The target is a DUF503 domain-containing protein from Gammaproteobacteria.

Target sequence: MHIAILTLMFSLPGCGSLKEKRQCMGGLHARFGNTPSVAVCESGGRDRHDASEWTFVIVGLSKREVESQCSQIEEKLERTVDARVMNVEREFV

Starting nanobody, numbered sequentially along the chain: EVQLVESGGGVVQPGGSLRLSCAASGFLFDIDVVYWYRQAAGIERELIASIFKDGTALYVKSVKGRFTISRDNSENTMYLQMNSLRAEDTGLYYCATLIPVSGTNVERLHWGQGTLVTVSS

Predicted structure:
Amino acid sequence: MHIAILTLMFSLPGCGSLKEKRQCMGGLHARFGNTPSVAVCESGGRDRHDASEWTFVIVGLSKREVESQCSQIEEKLERTVDARVMNVEREFV
Amino acid sequence: EVQLVESGGGVVQPGGSLRLSCAASGFLFDIDVVYWYRQAAGIERELIASIFKDGTALYVKSVKGRFTISRDNSENTMYLQMNSLRAEDTGLYYCATLIPVSGTNVERLHWGQGTLVTVSS
Repeated sequence: MHIAILTLMFSLPGCGSLKEKRQCMGGLHARFGNTPSVAVCESGGRDRHDASEWTFVIVGLSKREVESQCSQIEEKLERTVDARVMNVEREFV
Repeated sequence: EVQLVESGGGVVQPGGSLRLSCAASGFLFDIDVVYWYRQAAGIERELIASIFKDGTALYVKSVKGRFTISRDNSENTMYLQMNSLRAEDTGLYYCATLIPVSGTNVERLHWGQGTLVTVSS
């Protein structure tokens, strides 16, 4: 069993409220909440309207599988999230 | 140990074109995703384009249709073709990729020194 921890840091410089941030970040919990091998939460910046940190925990049967899932999540987020990606970090457990 | 070296920046007029290059060297061969970031004066560094190992390329709205990211895995070189340049494209351009942090199981974005692009009339 292999575990990856994927963290993305976002900036939302034009965002003026937490309500607006949720619209820009919309659907992350719902989008991944029904994927059994992936857990997700906002791990930082929850009280900030101009920044957000999101952490994904991915479980798989091989290191290659969890690496591939990290890339797929990153691609999907970059395609769909209305925020600037400031940083990406992967940890393999 | 891994180094990223950007080149190809310069001064161009609006509507002009530039091709930026990013050469990767060091012990890492299997680069997964490559990013291009830019930083204008007084603004945070922002992601503008990404290319994944399978060749999938993504762009932010402000450059989509004008910029093309590509990679040559045989040469460990990544490119950003910039067409129809505008004054607001002026800034320092960085390539970045995920690099293992020595002594850990962590990969983190590593940037080169940047190459300056100036678009002026």

All structures and binding outcomes here are computed predictions, not measurements.

## Trial 1: Asp32 and Tyr35

What follows from glutamate in place of Asp32 and alanine in place of Tyr35, in the binder's CDR1?

Computed binding goes down sharply, and the starting design remains the incumbent. Asp32 hydrogen-bonds to target Ser71 and forms a salt bridge with target Arg90, while Tyr35 hydrogen-bonds to target Glu74. The variant cannot be placed reliably. Losing the tyrosine hydroxyl may matter, but neither substitution is isolated.

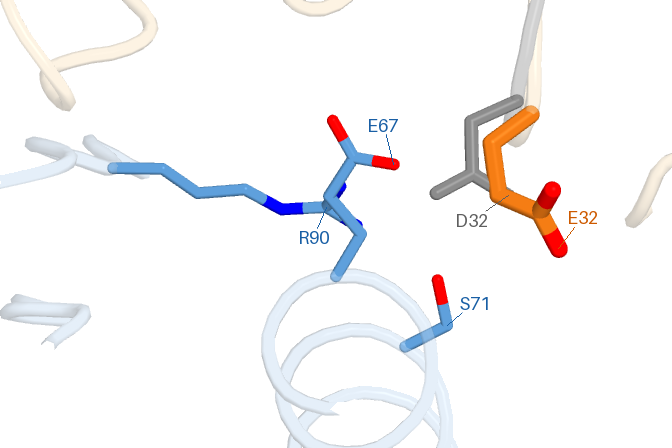
Glutamate (orange) in place of Asp32 (gray), overlaid on the incumbent's pose, with target Glu67, Ser71 and Arg90 (blue). These views use one predicted model apiece and draw its polar contacts as dashes; some don't hold up in repeat predictions, and the text doesn't count them.

## Trial 2: Leu98 and Arg108

How does CDR3 take proline in place of Leu98 and lysine in place of Arg108?

The pair brings a large predicted loss. Leu98 rests against target Val88 and Arg90, and Arg108 forms a salt bridge with target Glu89. No dependable pose emerges. Lysine keeps the charge, so backbone distortion by proline is a plausible but unproven cause.

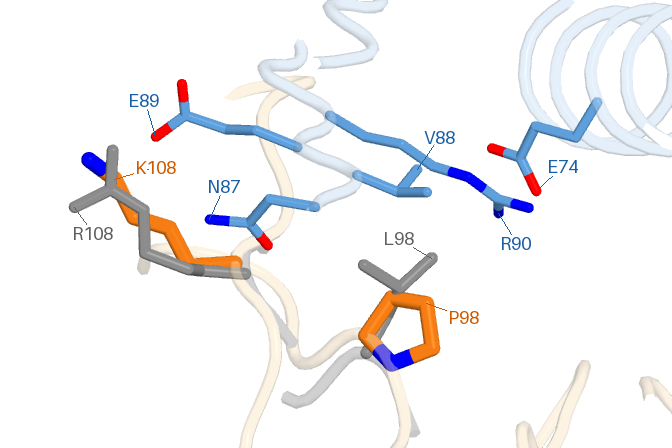
Proline in place of Leu98 and lysine in place of Arg108, overlaid near target Val88, Glu89 and Arg90.

## Trial 3: Thr56

What does serine in place of Thr56 do in CDR2?

Predicted binding is essentially unchanged, and the incumbent keeps threonine. Packing against target Glu75 gives way to a hydrogen bond with the same residue, apparently an even trade.

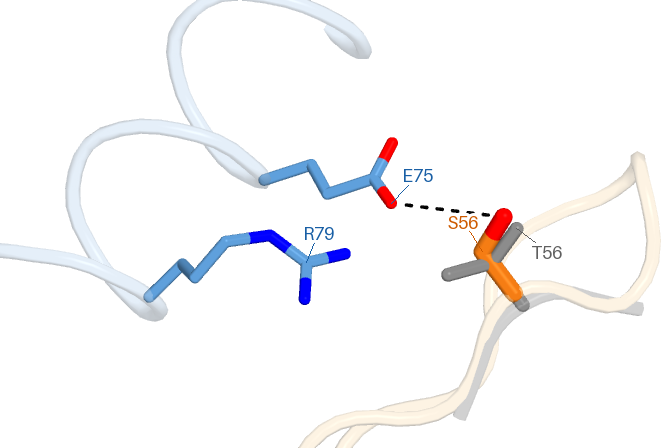
Serine in place of Thr56, with target Glu75 and Arg79.

## Trial 4: Asp32 and Lys53

What about glutamate in place of both Asp32 in CDR1 and Lys53 in CDR2?

This is predicted to be very harmful. Asp32 engages target Ser71 and Arg90, Lys53 has no lasting partner, and the new contacts are uncertain. Added negative charge may be unwelcome near the target's glutamate-rich helix.

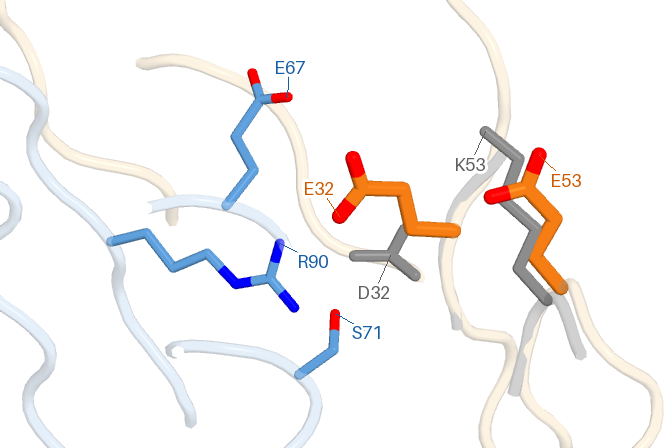
Glutamate in place of Asp32 and of Lys53, overlaid near target Glu67, Ser71 and Arg90.

## Trial 5: Arg108

How does proline in place of Arg108 fare in CDR3?

Predicted binding is greatly reduced. Arginine lies against target Glu89 and pairs with its charge. Proline cannot form that salt bridge and may bend the loop away from the target strand, though no trustworthy pose confirms this.

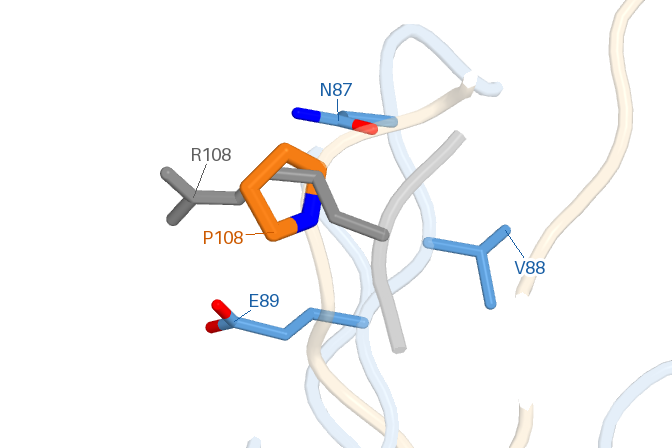
Proline in place of Arg108, overlaid near target Asn87, Val88 and Glu89.

## Trial 6: Asp32 and Leu98

What happens to the binder with arginine in place of Asp32 and valine in place of Leu98?

Computed binding goes down steeply. Both original residues touch target Arg90. Arginine might repel it and the shorter valine might not reach it, but the variant's placement is too uncertain to tell.

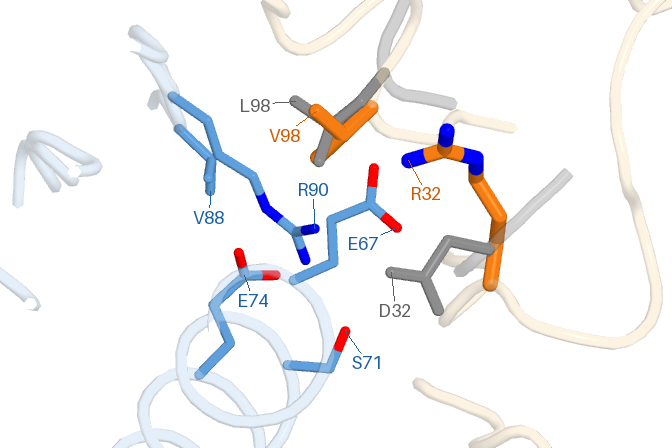
Arginine in place of Asp32 and valine in place of Leu98, with target Ser71, Val88 and Arg90.

## Trial 7: Phe52

What is the effect of leucine in place of Phe52, in CDR2?

It is predicted to be strongly deleterious. The ring lies across Ser71, Glu74 and Glu75 of the target helix, and leucine yields no convincing complex. Hydrophobicity alone seems insufficient, suggesting that the broad, flat shape matters.

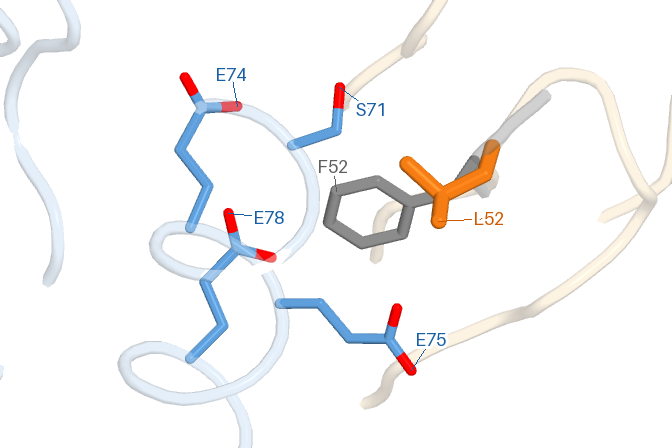
Leucine in place of Phe52, overlaid near target Ser71, Glu74, Glu75 and Glu78.

## Trial 8: Tyr35 and Val106

How does the binder respond to glutamine in place of Tyr35 and threonine in place of Val106?

The predicted loss is large. Tyr35 hydrogen-bonds to target Glu74, and Val106 in CDR3 nestles against target Glu89 and Glu91. The new contacts are unresolved. Both substitutions remove nonpolar surface, and either could be responsible.

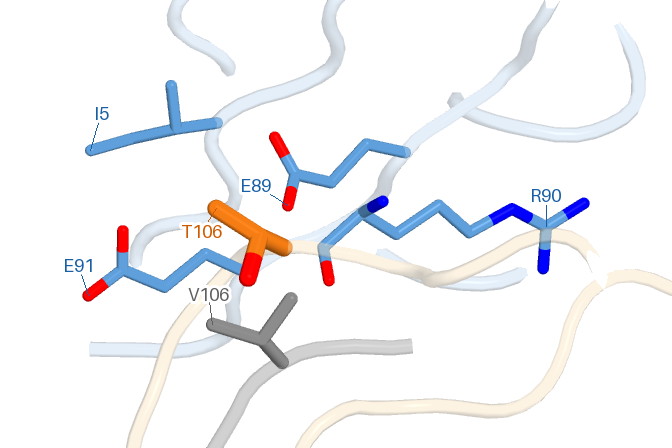
Threonine in place of Val106, overlaid near target Glu89, Arg90 and Glu91.

## Trial 9: Asp32 and Asn105

What comes of glutamate in place of Asp32 in CDR1 with tyrosine in place of Asn105 in CDR3?

Predicted binding is much reduced. Asp32 bonds to target Ser71 and Arg90, while Asn105 pairs backbone to backbone with target Phe92. Larger side chains might disturb either site, but there is no reliable pose to inspect.

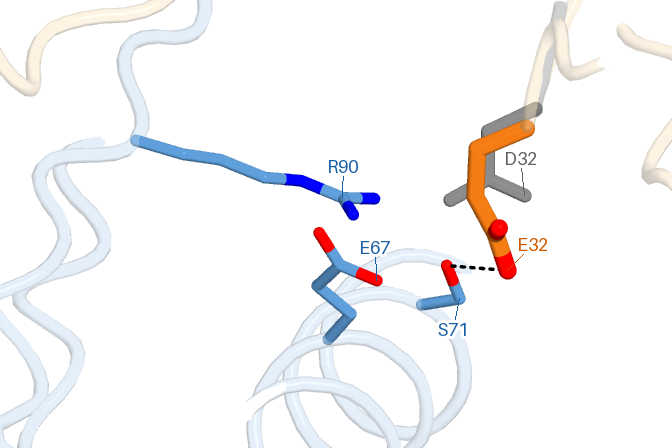
Glutamate in place of Asp32, with target Glu67, Ser71 and Arg90.

## Trial 10: Thr56

How does CDR2 take tyrosine in place of Thr56?

The substitution is predicted to be very harmful. Threonine sits against target Glu75, whereas the tyrosine variant finds no settled position. Since serine is tolerated, the site may have room only for a small side chain.

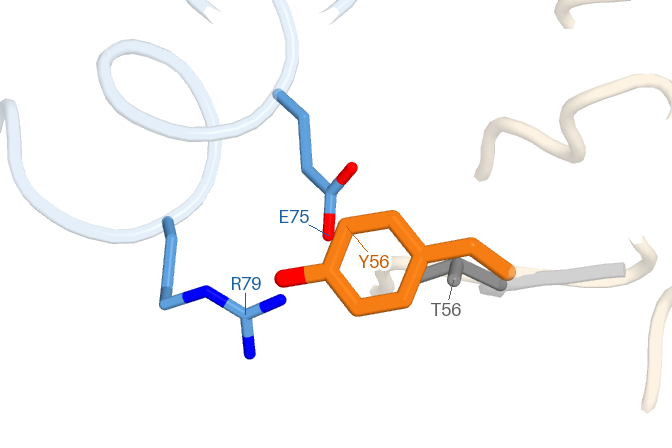
Tyrosine in place of Thr56, overlaid near target Glu75 and Arg79.

## Trial 11: Asn105 and Leu109

What do glutamate in place of Asn105 and phenylalanine in place of Leu109 do in CDR3?

Computed binding goes far down. Asn105 shares a backbone hydrogen bond with target Phe92, and Leu109 leans on target Asn87 and Val88. With the new arrangement uncertain, repulsion from the acidic strand and crowding by the ring are both possible.

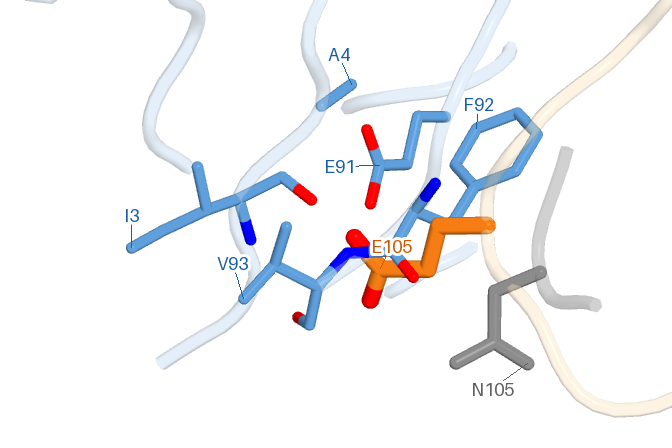
Glutamate in place of Asn105, overlaid near target Glu91, Phe92 and Val93.

## Trial 12: Phe29

What about serine in place of Phe29, in CDR1?

A large predicted loss follows. Phe29 has no persistent target contact and the variant has no clear pose, so contacts do not explain this. The ring may support the loop's shape.

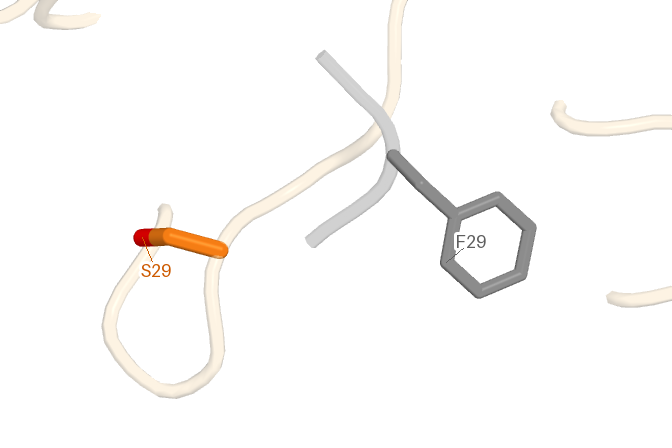
Serine in place of Phe29, overlaid on the incumbent's pose, with no target residue close enough to draw.

## Trial 13: Asp32

How does proline in place of Asp32 fare in CDR1?

It is predicted to be beneficial, and this design becomes the incumbent. The hydrogen bond to target Ser71 and the salt bridge with target Arg90 disappear, and proline lies against Arg90 instead. A stiffer loop, or less negative charge near an acidic surface, may outweigh the lost bonds.

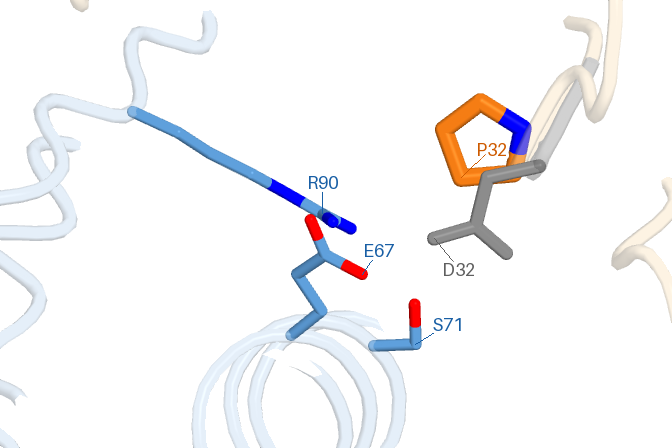
Proline in place of Asp32, with target Glu67, Ser71 and Arg90.

## Trial 14: Thr56 and Leu109

With Pro32 carried forward, how does the binder take asparagine in place of Thr56 and arginine in place of Leu109?

Predicted binding is severely reduced. In the incumbent, Thr56 touches target Glu75, while Leu109 touches target Asn87 and pairs through its backbone with target Val88. The larger polar replacements may fit poorly, but their contacts are unknown and their effects inseparable.

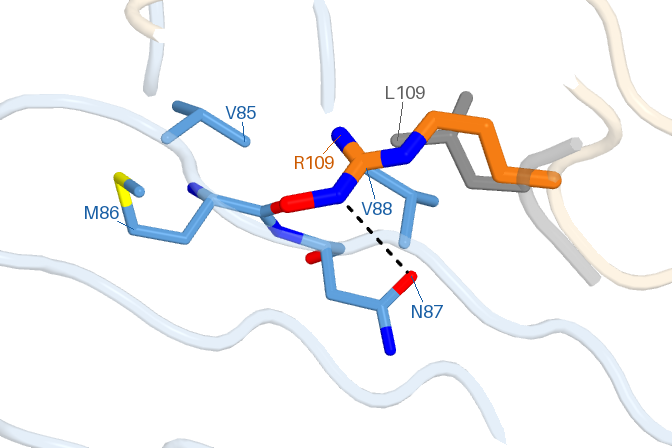
Arginine in place of Leu109, with target Met86, Asn87 and Val88.

## Trial 15: Val106

What does alanine in place of Val106 do in CDR3?

It is predicted to be highly deleterious. Valine spans target Glu89 and Glu91, but alanine reaches only Glu91. Hydrogen bonds from binder Glu44 to target Ser11 and from binder Leu109 to target Val88 also vanish. Bulk here probably helps seat the loop.

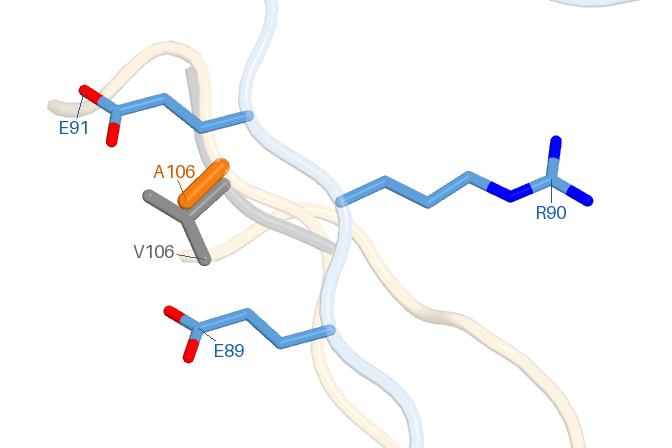
Alanine in place of Val106, with target Glu89, Arg90 and Glu91.

## Trial 16: Leu58 and Val106

What follows from asparagine in place of Leu58 in CDR2 and isoleucine in place of Val106 in CDR3?

Computed binding goes up, and both substitutions join the incumbent. Leucine rests on target Glu75 and Glu78, whereas asparagine stays against Glu75 and hydrogen-bonds to its side chain and backbone. Isoleucine retains valine's contacts with target Glu89 and Glu91, and binder Asp54 no longer sits near the like charge of target Glu75. The new bonds plausibly help, though neither substitution is tested alone.

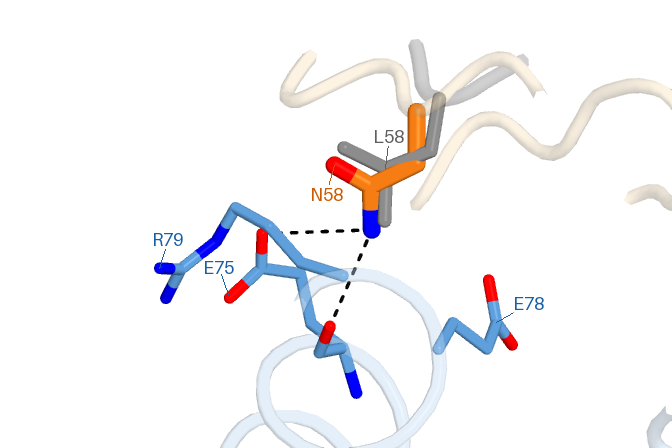
Asparagine in place of Leu58, with target Glu75, Glu78 and Arg79.

## Trial 17: Val34

What is the effect of leucine in place of Val34, in CDR1?

Predicted binding is improved, giving a new incumbent. Neither side chain steadily touches the target, so the effect is probably indirect. Binder Tyr35 now presses against target Glu74, binder Leu47 pairs backbones with target Val85, and binder Asn58 hydrogen-bonds to target Glu78. Meanwhile, binder Tyr37, Glu44 and Leu109 lose hydrogen bonds to target Val85, Ser11 and Val88, respectively.

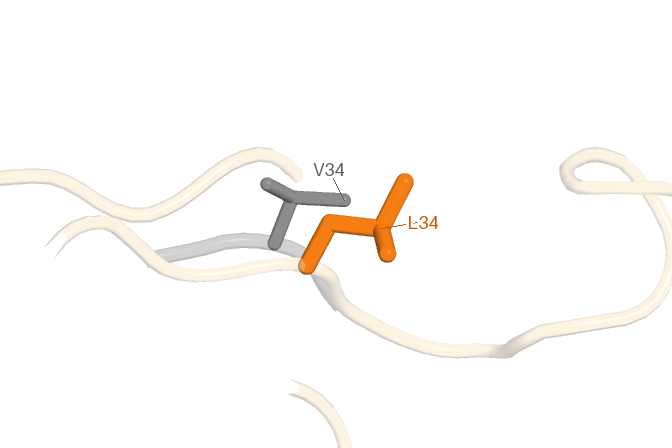
Leucine in place of Val34, with no target residue close enough to draw.

## What the predictions favor

The best design carries Pro32, Leu34, Asn58 and Ile106, a large predicted gain over the start.

Its sequence: EVQLVESGGGVVQPGGSLRLSCAASGFLFDIPVLYWYRQAAGIERELIASIFKDGTANYVKSVKGRFTISRDNSENTMYLQMNSLRAEDTGLYYCATLIPVSGTNIERLHWGQGTLVTVSS

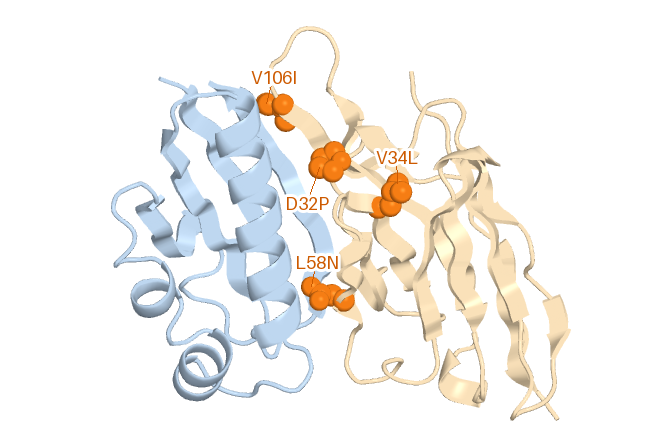
The final complex, with the target pale blue, the binder pale orange and the substituted side chains as orange spheres.

Against the target's acidic helix, the predictions favor a binder with aromatic Phe52, a small threonine or serine at 56, and uncharged hydrogen-bond donors at Tyr35, Ser50 and Asn58.

Along the target strand, they favor CDR3 backbone pairing at 105 and 107, valine or isoleucine at 106, and keeping Leu98, Leu109 and the salt bridge from Arg108 to target Glu89. In the framework, Glu46 pairs with target Arg84 and Leu47 lies against target Glu78 and Val85. In CDR1, Phe29, Pro32 and Leu34 appear to matter through shape.

The substitutions to avoid are serine at 29, leucine at 52, tyrosine at 56, alanine at 106 and proline at 108. Added negative charge and replacements for Tyr35, Leu98 or Leu109 also look unfavorable, though that evidence comes only from paired substitutions.